Interviewer: The target is a cytochrome c domain-containing protein from Pseudomonadota.

Target sequence: MIQLTPVSAALDTARQAELLYLLKHDCGSCHGMTRKGGLGPPLLPENLRDRPPMFMENTVLDGRPGTPMPPWRGLLTEQEVRWLVEAIRRGEGL

Starting nanobody: EVQLVESGGGLVQAGGSLRLSCVASGIILGLGLLAWYRQPPGNERDWVATILREKTNSADSVKGRFTVSRDNAKNTLYLQMNSLEPEDTATYYCWDLRRQIWGQGTLVTVSS

This is the structural model for those sequences.
């Protein structure tokens, strides 16, 4: 028996679709539309395997000062960022 | 030709207000992330404020004093700056994240 514990992200399906659209177009503009990199570093699962998820979440929320990566805090909730980071790490939408 | 052009900068006394405009040509400003950055003299470019659809955020140093907004009919991004301080002196740039386009900047000088 495979035990599936639902991820407790209380995001409805419409919001998840919006976040995947954002990932492709807004994150993809810098990180590549297929996440192979561009102005920003690649975001493929193999590129992220050794990075803690919390580091990725904080980078999205707070940005990287001195770079064009802006803080997304206040534009996305922490729950939305956590969901998005999990989606990126599993290669969702590729 | 695709451009972002900032305007509205100038010399202003401390405590004063300015409204910066960023007009896009050759593209339509999308619903993706738009931002204002500023570069104080001799320093790096710092984030000031962002807008994504109806949601905004701003740096702690300007929170409550600066407001970002946009007017899609005029294809323009705005930065309303109130209660200006000498530390706000900088060249202000608008940024379109999806297109990776910066404006050429508008200088704001705040005198005491």
């Amino acid at each position: 028996m495979i035990q599936l514990t639902p991820v407790s992200a209380a995001l409805d399906t419409a919001r998840q679709a919006e976040l995947l659209y954002l990932l492709k177009h807004d994150c993809g503009s810098c990180h590549g539309m297929t996440r192979k990199g561009g102005l920003g570093p690649p975001l493929l699962p193999e590129n992220l395997r050794d990075r803690p998820p919390m580091f990725m979440e904080n980078t999205v929320l707070d940005g990287r000062p001195g770079t064009p990566m802006p803080p997304w805090r206040g534009l996305l909730t922490e729950q939305e960022v956590r969901w998005l980071v999990e989606a990126i790490r599993r290669g969702e939408g590729l | 030709e695709v451009q972002l052009v900032e305007s509205g900068g100038g010399l202003v006394q401390a405590g004063g207000s300015l409204r910066l405009s960023c007009v896009a040509s050759g593209i339509i400003l999308g619903l993706g992330l738009l931002a204002w950055y500023r570069q104080p003299p001799g320093n790096e470019r710092d984030w000031v404020a962002t807008i994504l659809r109806e949601k905004t955020n701003s740096a702690d140093s300007v929170k409550g004093r600066f407001t970002v907004s946009r007017d899609n009919a005029k294809n323009t991004l705005y930065l309303q700056m109130n209660s200006l301080e000498p530390e706000d002196t900088a060249t202000y740039y608008c940024w379109d994240l999806r297109r990776q386009i910066w404006g050429q900047g508008t200088l704001v000088t705040v005198s005491s």

Designer: All the structures and binding effects here are computed rather than measured, so they may be mistaken.

Interviewer: Numbering each chain sequentially, the first step swaps L to I at position 33, in the binder's CDR1. Which way does binding move?

Designer: Downward: predicted binding deteriorates. The binder's L33 rests against the target's P70, W72 and L75, a hydrophobic loop patch. With isoleucine, the complex cannot be modelled with confidence. Isoleucine is just as greasy but branches closer to the backbone, so I infer that shape matters here. The starting sequence remains the working design.

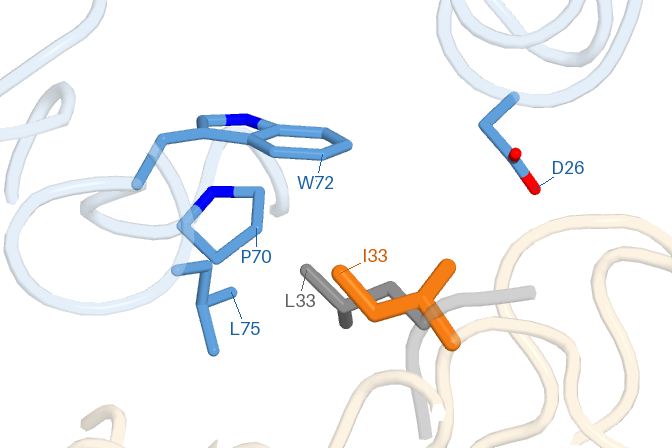
The L to I swap at position 33 beside the target's P70, W72 and L75, with the old side chain gray, the new one orange and target residues blue. Each close-up shows one of several predicted models, with close polar atoms joined by dashes; the discussion ignores those that don't recur across predictions.

Interviewer: Next come L to Y at position 33, T to D at 56, L to G at 97 and R to A at 98. Does that retain, exceed or fall short of the working design's binding?

Designer: It is predicted to fall far short, with no dependable placement on the target. In CDR3, the binder's L97 packs against the target's D26 and P70, and its R98 forms a salt bridge with D26. Glycine and alanine cannot supply those side-chain contacts. Tyrosine also adds bulk at 33, while T56 in CDR2 only grazes the target. No single swap can be blamed, and none is kept.

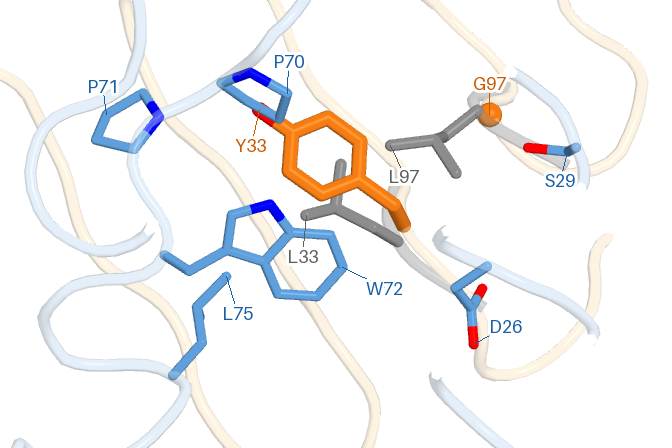
L to Y at 33 and L to G at 97, laid onto the earlier design's pose near the target's D26, S29, P70 and W72.

Interviewer: What is the consequence of T to R at position 50, T to V at 56, L to M at 97 and Q to M at 100?

Designer: Much reduced binding is predicted, and the docking is uncertain. The binder's T50, in CDR2, just brushes the target's P70, P71 and L75, where a long, charged arginine may be hard to accommodate. Its Q100, in CDR3, lies against the target's C30 and L39. Methionine looks reasonable there and at 97, but this combination cannot tell us whether it is. The working design stands.

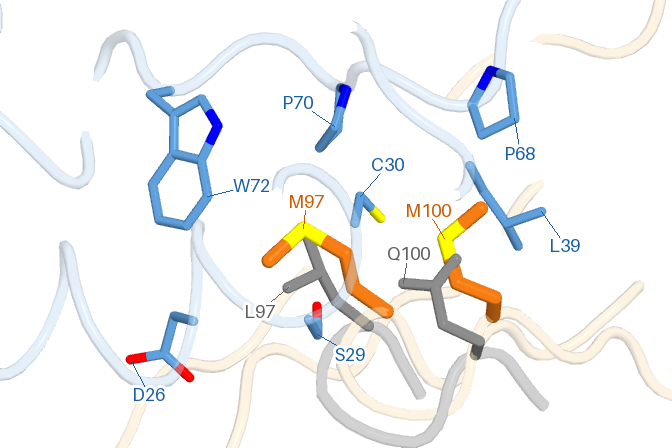
L to M at 97 and Q to M at 100, with the target's D26, C30, L39 and P70.

Interviewer: Would you expect G to R at position 32, L to Q at 52, T to I at 56 and L to V at 97 to lower predicted binding?

Designer: Yes, far weaker binding is predicted. The binder's G32, in CDR1, sits at the fringe of the target's D26, so arginine might seem attractive, but no reliable complex emerges. Glutamine puts a polar group where the binder's L52 meets the target's W72 and L75, and valine shortens 97. Any of these could contribute, and the whole set is dropped.

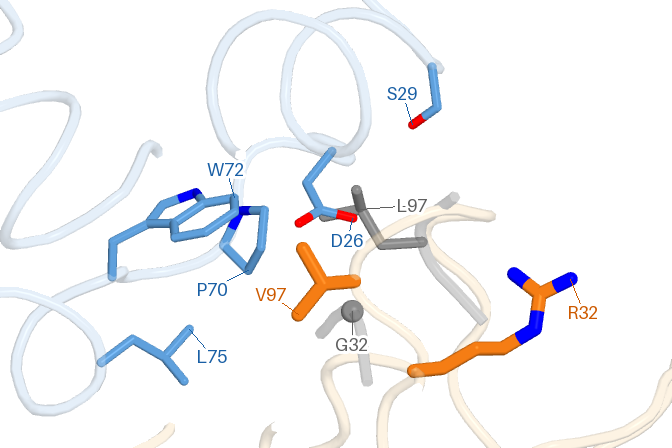
L to V at 97 and G to R at 32, with the target's D26, S29, P70 and W72.

Interviewer: Does R to K at position 98 raise binding?

Designer: It doesn't; it lowers predicted binding and leaves the binder's placement in doubt. R98 both packs against the target's D26 and pairs with its charge. Lysine keeps the positive charge but lacks arginine's flat guanidinium group, which can donate hydrogen bonds to both oxygens of a carboxylate. Charge alone is apparently not enough, so arginine stays.

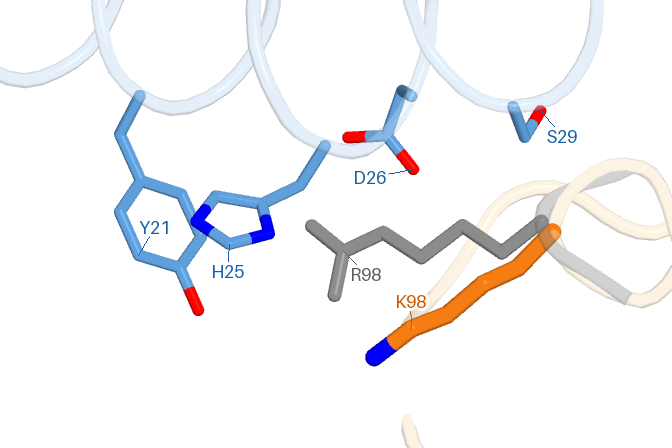
R to K at 98, with the target's Y21, H25, D26 and S29.

Interviewer: Is the effect of L to P at position 33 on affinity positive, negative or null?

Designer: Positive, in the prediction. Where leucine touched the target's P70, W72 and L75, proline sits against D26 and W72. Elsewhere, the binder's T50 now packs against the target's L75, and its W95 against C30 and P68, although R98 gives up its packing on D26 while keeping the salt bridge. Proline is compact and stiffens the backbone, which may let the surrounding surface settle closer. This becomes the working design.

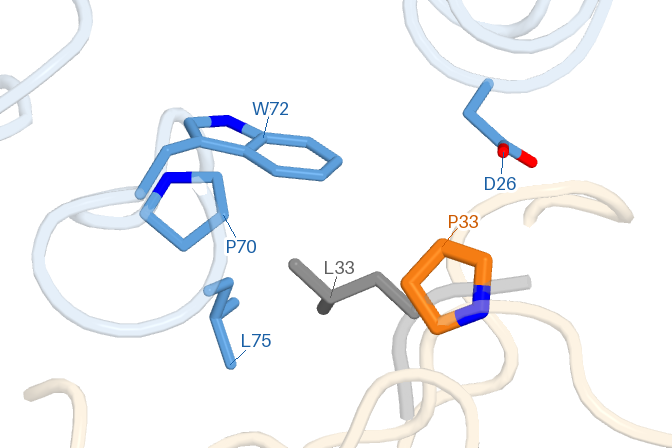
L to P at 33, with the target's D26, P70, W72 and L75.

Interviewer: Which way does binding go with T to I at position 50, T to R at 56, L to I at 97 and R to Y at 98?

Designer: Sharply downward in the prediction, with no trustworthy binding arrangement. The binder's R98 now leans on the target's H25 as well as bridging to D26, and uncharged tyrosine cannot make that salt bridge. The swaps also alter T50 against the target's L75, and L97 against D26, P70 and W72. The lost charge is a plausible cause but is not isolated. Nothing carries forward.

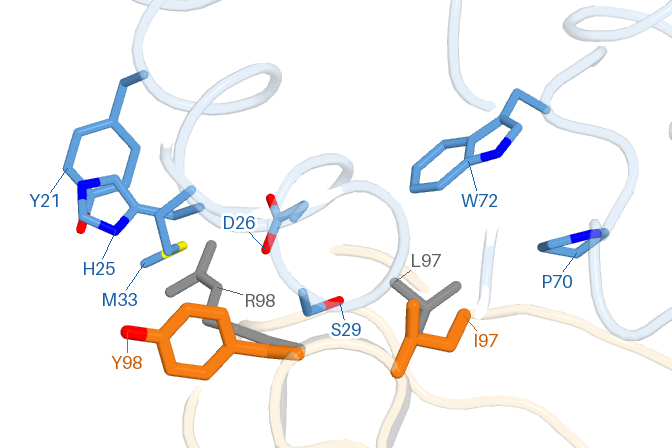
L to I at 97 and R to Y at 98, with the target's H25, D26, P70 and W72.

Interviewer: How does P to H at position 33 compare with the working design?

Designer: Its predicted binding falls well short. Histidine could in principle hydrogen bond to the target's D26 or stack on W72, the residues proline touches, yet no convincing complex results. It is larger and more polar, and it releases the backbone constraint. Either difference could matter, and proline stays.

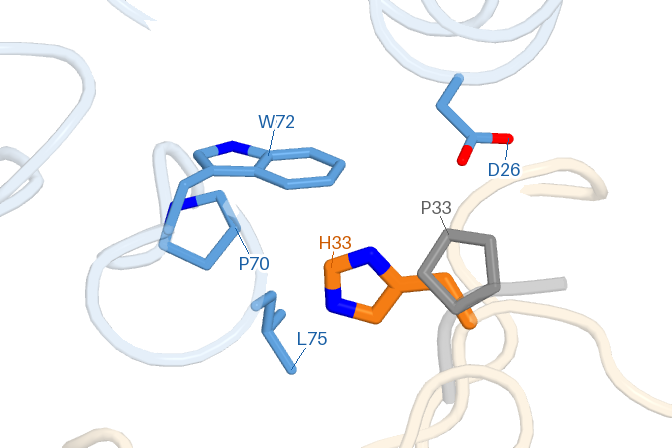
P to H at 33, with the target's D26, P70, W72 and L75.

Interviewer: And what follows from W to F at position 95, in CDR3?

Designer: Reduced binding, as modelled. The binder's W95 reaches the target's C30 and P68, whereas phenylalanine makes no lasting contact. The binder's W47 picks up the target's P70, but L97 loses its packing against D26. The smaller ring seems unable to span the gap that tryptophan fills, so tryptophan is retained.

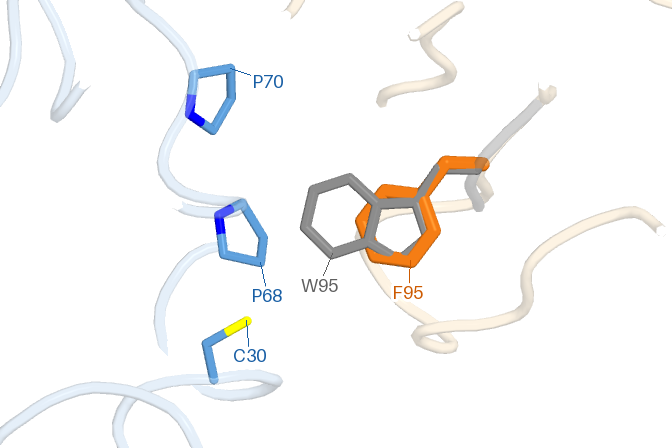
W to F at 95, with the target's C30, P68 and P70.

Interviewer: Would you expect L to R at position 52, in CDR2, to bind less well?

Designer: No, better binding is expected. In the working design, leucine touches only the target's L75. Arginine lies against L22 and W72 and forms a salt bridge with D26, so that acid now pairs with both R52 and R98 of the binder. Arginine probably suits the spot because its long stem can cover hydrophobic surface while its tip reaches the charge.

The neighbors adjust too. The binder's N57 gains a hydrogen bond to the target's P71 backbone and packs against L75, and W95 trades C30 for L39. The binder's L97 loses packing with W72, and Q100 with S29. R52 joins the working design.

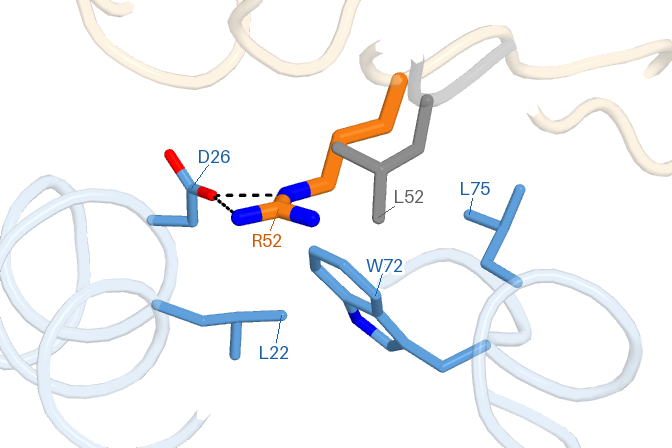
L to R at 52, with the target's L22, D26, W72 and L75.

Interviewer: Does E to D at position 54, also in CDR2, raise binding?

Designer: It doesn't; predicted binding is essentially flat. Neither acid makes a sustained contact with the target, so shortening the side chain plausibly matters little. The binder's framework residue W102 loses its contact with the target's P68, at no evident cost. We keep E54.

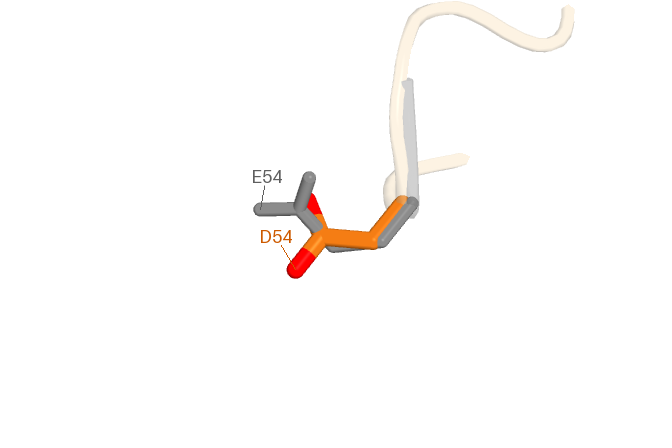
E to D at 54, with no target residue near enough to be drawn.

Interviewer: Take P to G at position 33, T to I at 50, W to F at 95 and L to F at 97. Positive, negative or null?

Designer: Strongly negative for predicted affinity, and the pose is unreliable. All these binder positions touch the target: P33 at D26 and W72, T50 at L75, W95 at L39 and P68, and L97 at S29 and P70. Glycine removes proline's ring and rigidity, and phenylalanine at 95 was already unfavorable alone on an earlier design. The individual costs cannot be separated, and the working design is unchanged.

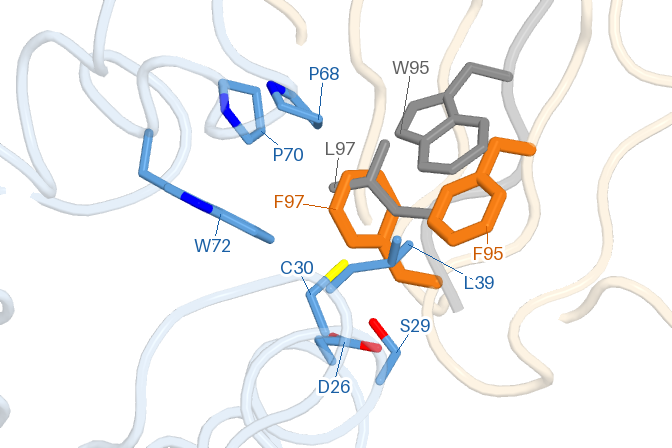
L to F at 97 and W to F at 95, with the target's S29, L39, P68 and P70.

Interviewer: In which direction does L to V at position 97 take binding on its own?

Designer: Predicted binding deteriorates a great deal. Valine keeps the backbone hydrogen bond to the target's S29 but loses leucine's packing against P70. That suggests the hydrogen bond is insufficient without a side chain that reaches the proline ring. Length may not be the whole story, since combinations containing methionine, isoleucine or phenylalanine here also fare badly, though other swaps cloud those results. Leucine stays.

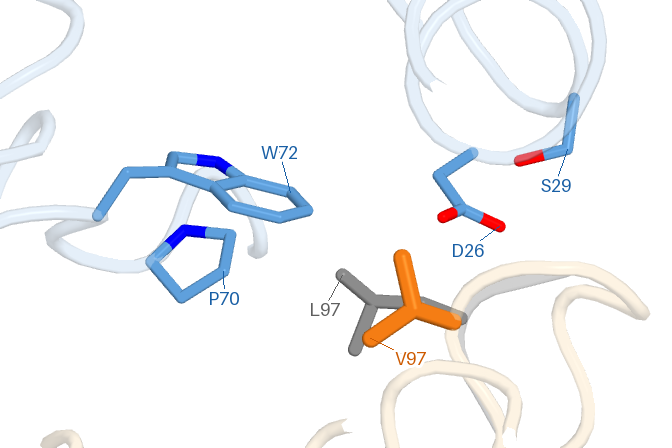
L to V at 97, with the target's D26, S29, P70 and W72.

Interviewer: Does P to K at position 33 match, beat or trail the working design?

Designer: It trails far behind in predicted binding, and no credible docking is found. Proline sits against the target's D26 and W72, so lysine might appear to offer another salt bridge. But the binder's R52 and R98 already engage D26. A long, flexible cation may crowd them, and it also sacrifices proline's compact shape. P33 is kept.

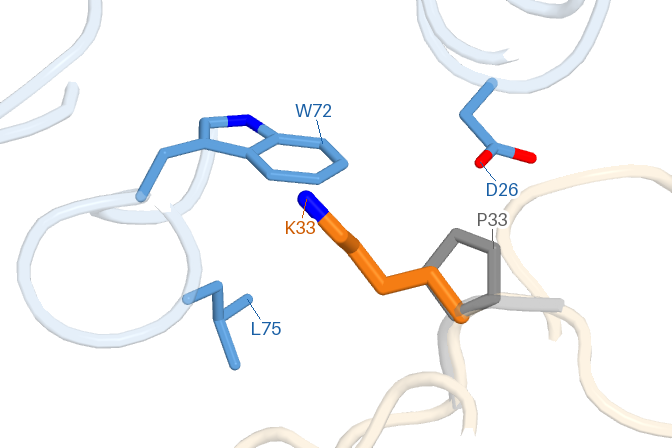
P to K at 33, laid onto the earlier design's pose beside the target's D26, W72 and L75.

Interviewer: Sum up the effect of I to N at position 28, L to T at 34, R to N at 99 and Q to K at 100.

Designer: Enhanced binding is predicted. Binder positions 28 and 34, in CDR1, and 99, in CDR3, have no persistent target contact before or after. Lysine at 100 preserves glutamine's hydrogen bond to the target's S29 backbone and its packing against C30 and L39, and adds packing against S29. The binder's R98 also gains a hydrogen bond to the target's Y21. Lysine has the visible role, but the other swaps could be shaping the loops, so the credit belongs to the set. All four enter the working design.

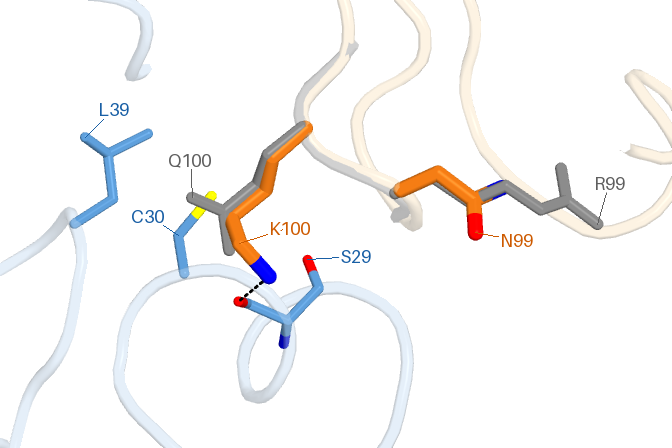
Q to K at 100 and R to N at 99, with the target's S29, C30 and L39.

Interviewer: Is K to F at position 100 predicted to bind less well than the working design?

Designer: Yes, much weaker binding is predicted. Phenylalanine still packs against the target's C30 and L39, but has neither the hydrogen bond nor the packing with S29. The binder's W95 also loses L39, and R98 its bond to Y21. Glutamine and lysine both offer a flexible stem ending in a hydrogen bond donor, which seems to suit this site better than a rigid, nonpolar ring. Lysine remains.

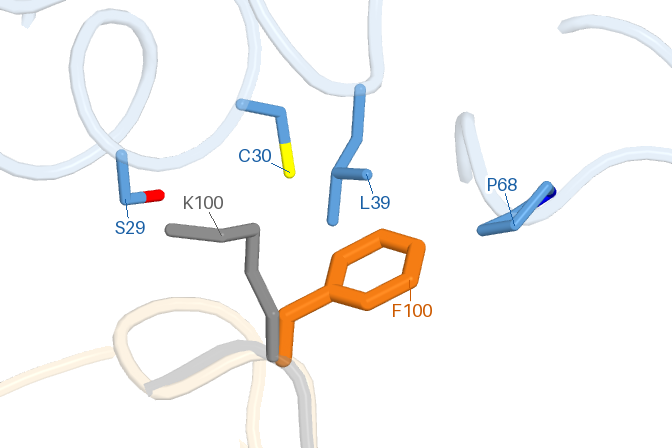
K to F at 100, with the target's S29, C30, L39 and P68.

Interviewer: Which design comes out best overall?

Designer: The one carrying P33, R52 and the set of N28, T34, N99 and K100. It is predicted to bind far better than the start, with a confidently modelled interface.

Final sequence: EVQLVESGGGLVQAGGSLRLSCVASGINLGLGPTAWYRQPPGNERDWVATIRREKTNSADSVKGRFTVSRDNAKNTLYLQMNSLEPEDTATYYCWDLRNKIWGQGTLVTVSS

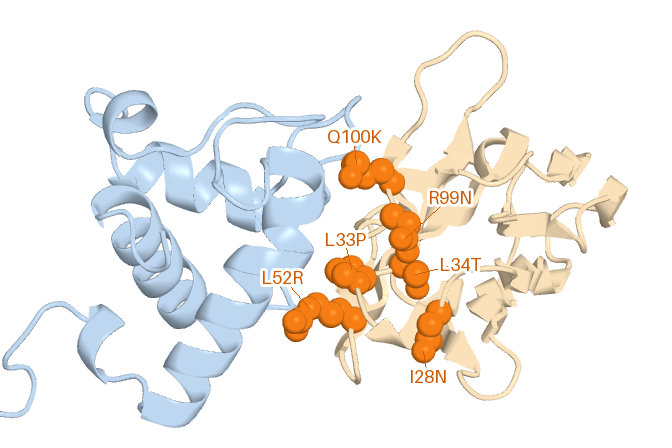
The whole final complex, with the target pale blue, the binder pale orange and side chains that differ from the start as orange spheres.

Interviewer: So what does this target want from a binder?

Designer: The predictions favor arginines at binder positions 52 and 98 around the target's helical D26, with compact proline at 33 against D26 and W72. They favor leucine at 97 to reach the target's P70, tryptophan at 95 to cover L39 and P68, and a flexible donor such as lysine at 100 beside S29.

Other binder residues hold the target's loop, though no step tests them singly. Y37 hydrogen bonds to the backbone of P68, and N57 to that of P71 and R73. W47 packs against P71, W102 against P68, and T50 and K55 against L75.

The predictions argue against isoleucine, histidine or lysine at 33, phenylalanine at 95 or 100, and changing several established contacts at once. Even conservative swaps, such as valine at 97 or lysine at 98, lower predicted binding, which suggests that this surface needs the right reach and shape as well as the right chemistry.